Substitutions in a minibinder against phosphopantetheine adenylyltransferase

The starting design, a 63-residue minibinder, laid its first strand alongside a strand of phosphopantetheine adenylyltransferase from Chloroflexus aurantiacus, with its first helix against a neighbouring target helix. All structures and binding changes here were predicted by computation, not observed.

Target sequence: MRIAIYPGSFDPVTYAHLDIARRATRIFDRVIMAVFDRPQKRLLFSTAERLQLLQAVTADLVNVEATSYEMLTVEFARQVGACAIVRGLRAGSDFEAEFQMAQVNQTIDPNIEVVVLMAGRQFAHISSTAVREMASLGRDPVEFTPPVVVAALREKFAQRG

Starting design: MAQEVYERLVEHGLDPEKFALGFAPNRITAILDDGAAFVVSITGKTAQEVADENFKKIDEYRQ

Binder L21 and F23 made backbone hydrogen bonds to target V116 and V114, while the binder's N-terminus bonded to target E96. Substitutions always refer to the binder. Each variant was made from, and compared with, the baseline, meaning the best design so far.

K18I+G22A changed a loop lysine that grazed target R23 and a strand glycine in light contact with target E113, V114 and V115. Predicted affinity fell sharply, and no reliable pose emerged. A methyl group may crowd the paired strands, but the two substitutions were not separated.

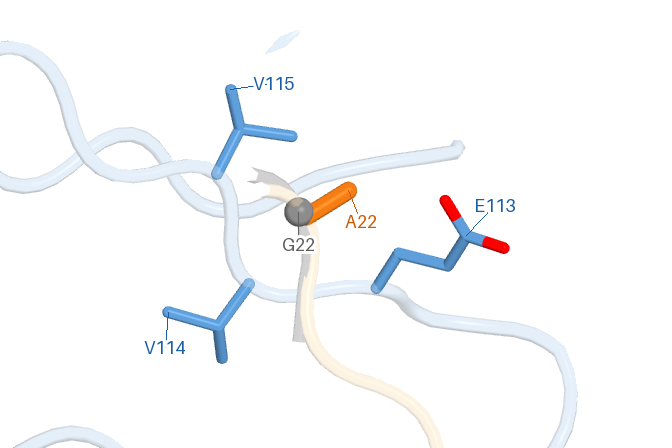
G22A is shown by target E113, V114 and V115, with the old side chain gray, the new one orange and target residues blue. Here and below, any dashes link polar atoms that lie close in one sampled model; a bond that most other predictions lack is treated as absent in the text.

A20D replaced a first-strand alanine that rested on target L117. The variant scored far below the baseline and could not be placed with confidence. Burying a carboxylate against leucine would plausibly cost hydration without supplying a partner.

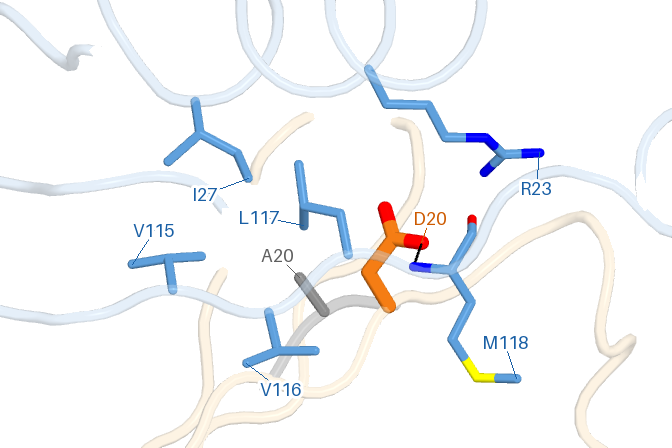
A20D is shown among target I27, V115 and L117.

Y6L+F23L exchanged two aromatics: the helix tyrosine lay against target F95 and M118, and the strand phenylalanine against target F95, E98, F99 and V116. The pair was expected to reduce affinity. L6 kept both partners, whereas L23 no longer reached F95. Thinner packing around that ring could be responsible, though this variant could not assign the loss to either position.

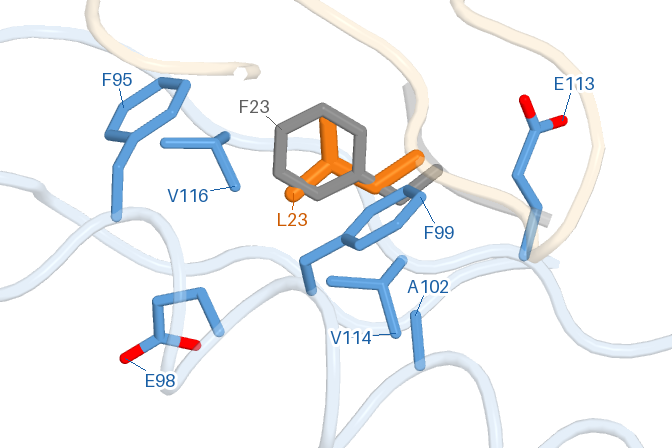
F23L is shown with target F95, E98, F99 and V116.

F23P put proline in place of the same phenylalanine, whose backbone bonded to target V114. It was far inferior by the score, with no dependable pose. Proline lacks an amide hydrogen and probably disrupted the strand pairing.

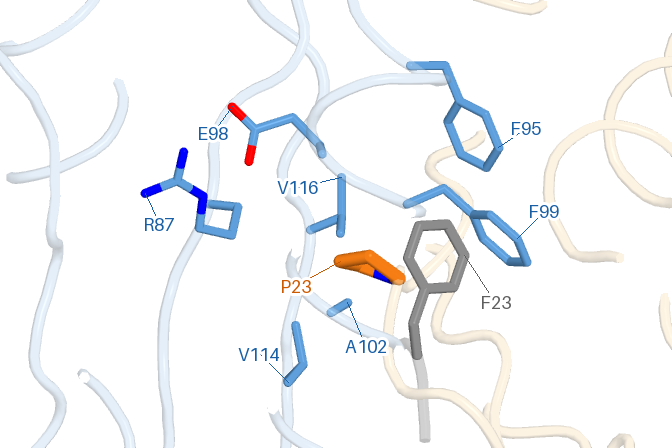
F23P is shown near target F95, F99, V114 and V116.

F23Y added a hydroxyl to the ring lying among target F95, E98, F99 and V116. Predicted affinity dropped steeply, and the binding mode became uncertain. This largely nonpolar pocket may offer neither room nor a hydrogen-bond partner for the hydroxyl.

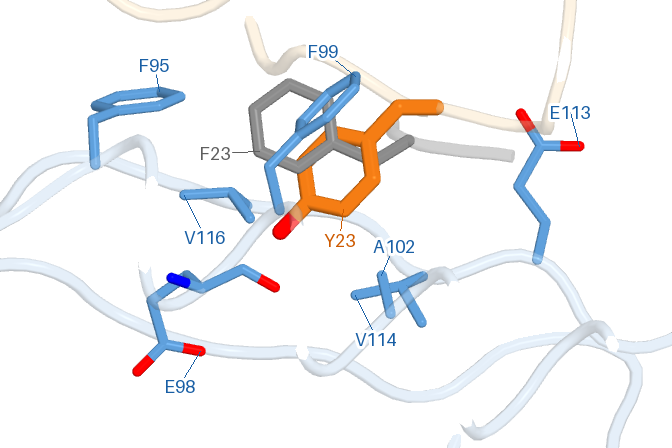
F23Y is shown beside target F95, E98, F99 and V116.

F23L+F55Y combined leucine in that pocket with a change to a second-helix phenylalanine that had no steady target contact. The variant scored above the baseline and replaced it. L23 kept the backbone bond and all its neighbours except target F95, Y55 stayed off the interface, and binder A2 lost contact with target F99. These contacts did not explain the gain, but leucine was evidently tolerated, casting suspicion on Y6L in the earlier pair.

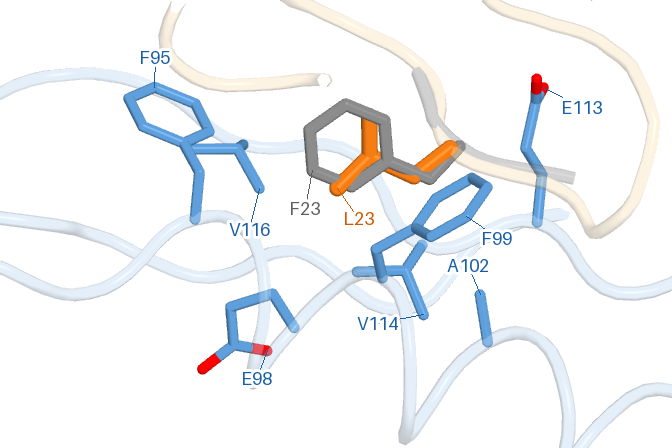
F23L is shown with target F95, E98, F99, V114 and V116.

L21N altered a strand leucine whose backbone bonded to target V116. It was expected to reduce affinity greatly and yielded no credible pose. Asparagine favors strands less than leucine does and may be too polar for these greasy surroundings.

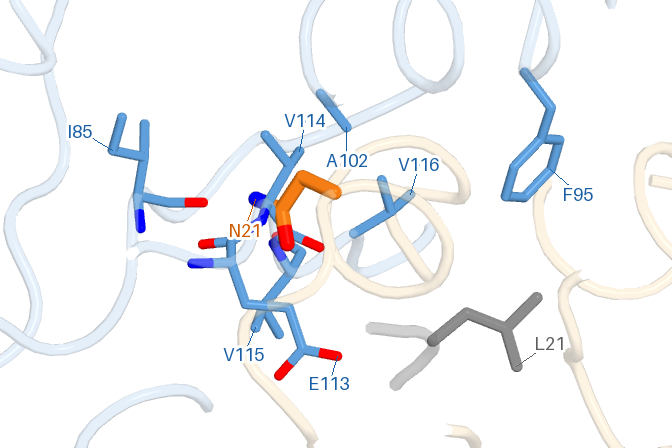
L21N, laid onto the earlier design's pose, is shown near target F95 and V116.

V39P changed a third-strand valine with no consistent target contact. Predicted affinity rose, and the substitution was carried forward. P39 also stayed clear of the target, and the hydrogen bond from binder T29 to target E113 disappeared. An effect on the binder's own conformation is possible, but the contacts gave no reason for the improvement.

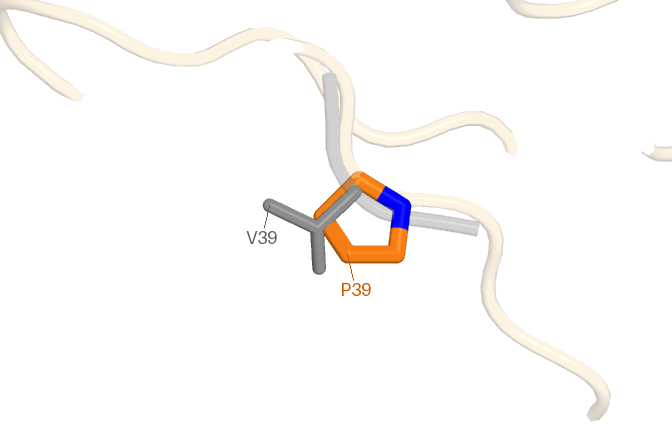
V39P is shown with no target residue close enough to draw.

L21F enlarged the leucine paired with target V116. This variant was inferior by the score, although F21 kept the backbone bond and added packing on target F95. The ring may have fitted less comfortably than leucine despite the extra contact.

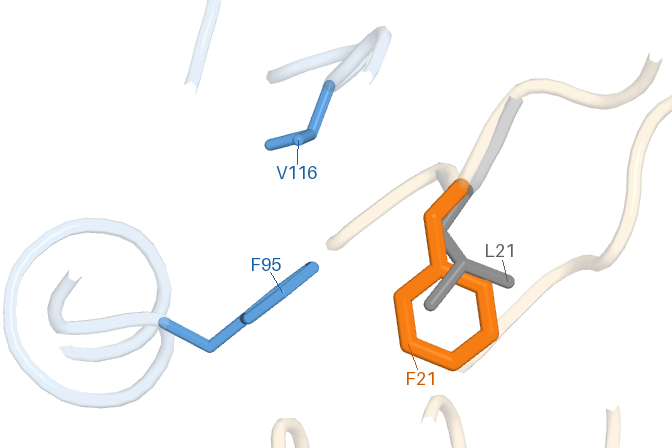
L21F is shown with target F95 and V116.

A20D was tried on the updated baseline, where alanine still sat on target L117. Predicted affinity again fell heavily, with no trustworthy pose. The repeat supported the inference that this nonpolar spot accommodates aspartate poorly.

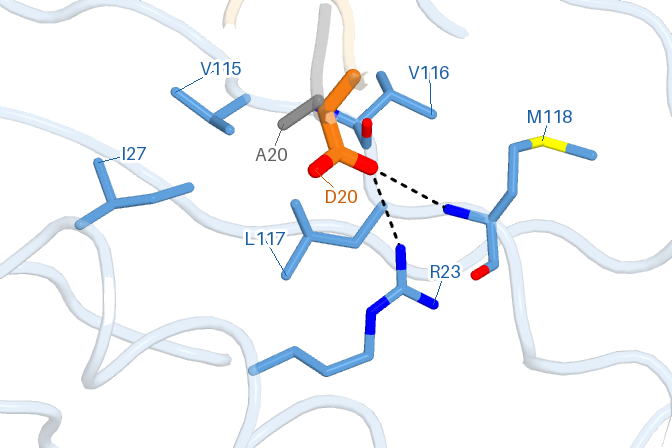
A20D is shown near target I27, V115 and L117.

G22N+P25F replaced the glycine skimming target E113, V114 and V115 and a loop proline resting on target Q103 and Q106. The combination scored far below the baseline. Yet N22 hydrogen-bonded to E113 and lay against E113 and V115, while F25 touched Q103 and made a backbone bond to Q106. Either larger side chain might have strained the fit.

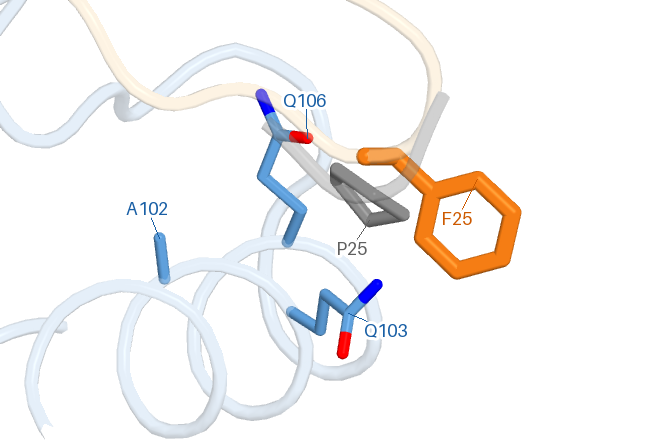
P25F is shown beside target A102, Q103 and Q106.

M1F exchanged the N-terminal methionine, which bonded through its backbone to target E96. It was expected to reduce affinity. F1 retained that bond and its ring found no partner, so the contacts left the decline unexplained.

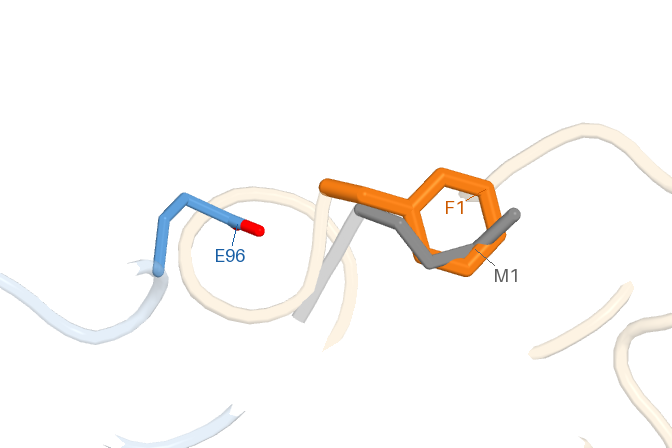
M1F is shown next to target E96.

M1F+Y6F repeated that substitution and removed the hydroxyl from the tyrosine touching target F95 and M118. Predicted affinity fell. Both positions kept their contacts, and binder E17 gained packing and a salt bridge with target R121. Since M1F alone was also unfavorable, the effect of Y6F remained unclear.

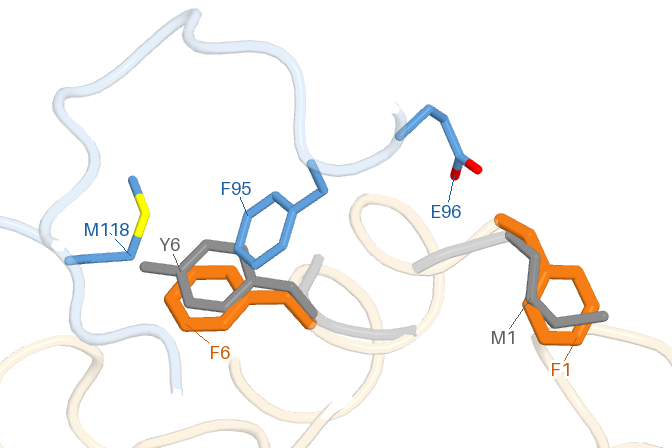
Y6F and M1F are shown with target F95, E96 and M118.

L23F restored phenylalanine where leucine met target E98, F99 and V116. The variant scored about level with the baseline, which was retained. The ring regained target F95 and binder I28 touched target F99, but binder P25 lost target Q103. Either hydrophobic residue apparently suited the pocket, hinting that the earlier gain owed more to F55Y, although that was never tested alone.

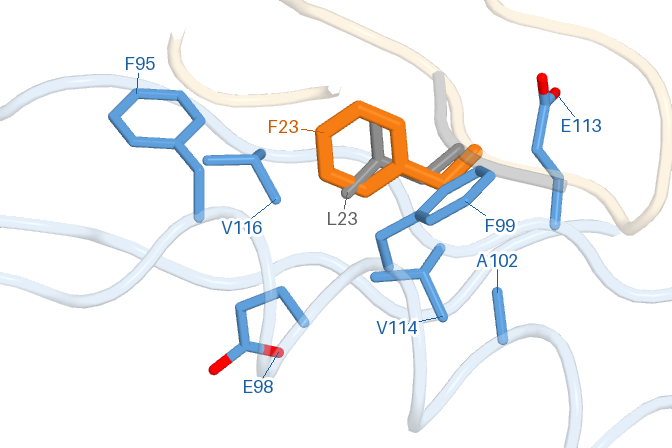
L23F is shown among target F95, E98, F99 and V116.

Y6I+L23A replaced the tyrosine on target F95 and M118 and the leucine on target E98, F99 and V116. It was far inferior by the score, and its placement was unresolved. Alanine probably underfilled the pocket, and β-branched isoleucine may have suited the helix poorly; their contributions could not be distinguished.

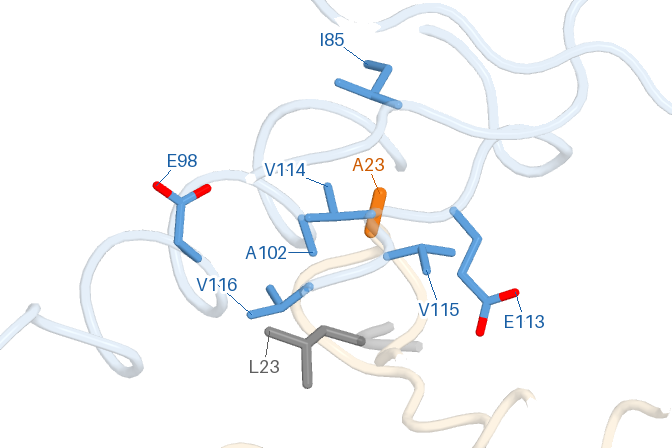
L23A, laid onto the earlier design's pose, is shown near target E98, V114 and V116.

P25A changed the loop proline lying on target Q103 and Q106. It was expected to enhance affinity and became the baseline. A25 kept both contacts and added a backbone hydrogen bond to Q106, while binder R27 formed a salt bridge with target E113 and binder A2 lost target F95. Alanine may have freed the backbone to bond without adding bulk; F25 had made a bond to Q106 too, but was much larger and accompanied by G22N.

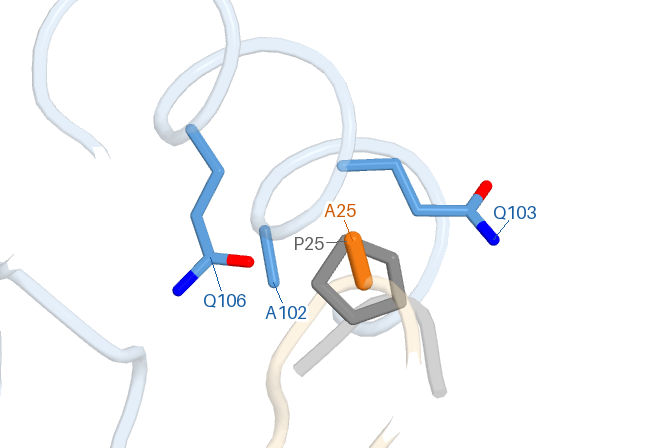
P25A is shown with target A102, Q103 and Q106.

T29I replaced a second-strand threonine that by then only brushed target E113. Predicted affinity fell markedly. I29 remained in similarly faint contact, while binder A25 lost its packing on target Q103 and Q106. A nonpolar group beside the glutamate may have been unfavorable and shifted the nearby loop.

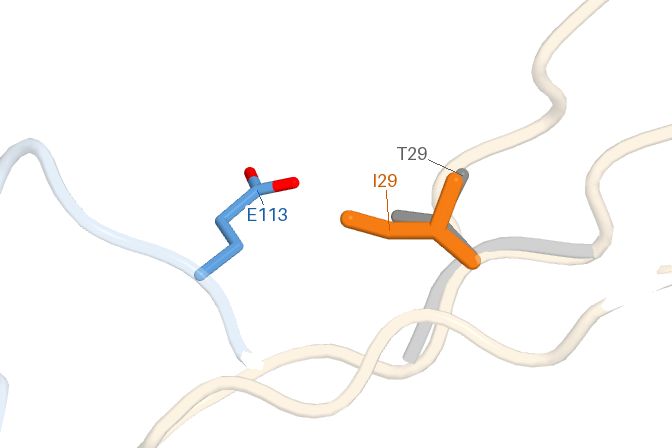
T29I is shown beside target E113.

The best design carried F23L+P25A+V39P+F55Y. It scored far above the starting design and had a confidently predicted interface.

Final design: MAQEVYERLVEHGLDPEKFALGLAANRITAILDDGAAFPVSITGKTAQEVADENYKKIDEYRQ

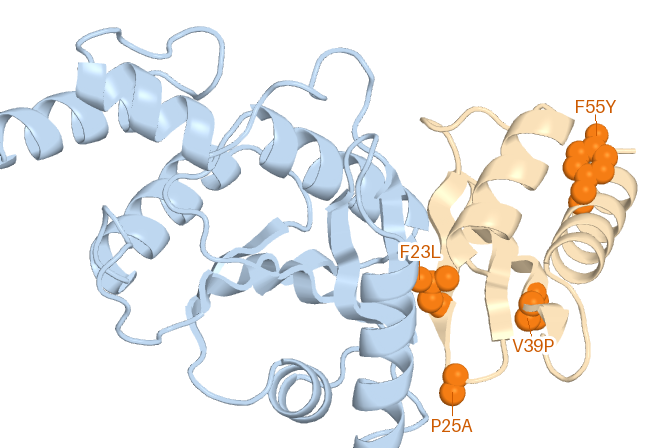
The final complex is shown with the target pale blue, the binder pale orange and side chains that differ from the start as orange spheres.

Overall, the predictions favored a binder strand paired through positions 21 and 23 with target V116 and V114, carrying nonpolar side chains of suitable size. They preferred alanine to aspartate at 20, against target L117, and leucine to asparagine or phenylalanine at 21. Position 23, by target E98 and F99, accepted leucine or phenylalanine but not tyrosine or proline. Every variant replacing binder G22 or Y6 scored lower, as did the one with A23, though none of these changes was isolated.

Around that strand, the predictions favored methionine over phenylalanine at binder position 1, alanine at 25 beside target Q103 and Q106, and threonine over isoleucine at 29 near target E113. The best model also had backbone bonds to target E96 and salt bridges from binder E17, R27 and D33 to target R121, E113 and R26, respectively, none tested directly. Binder P39 and Y55 were retained without touching the target. The main things to avoid, by these predictions, were polar groups on the strand's nonpolar contacts, interruption of its backbone pairing, and bulk added merely to gain contacts.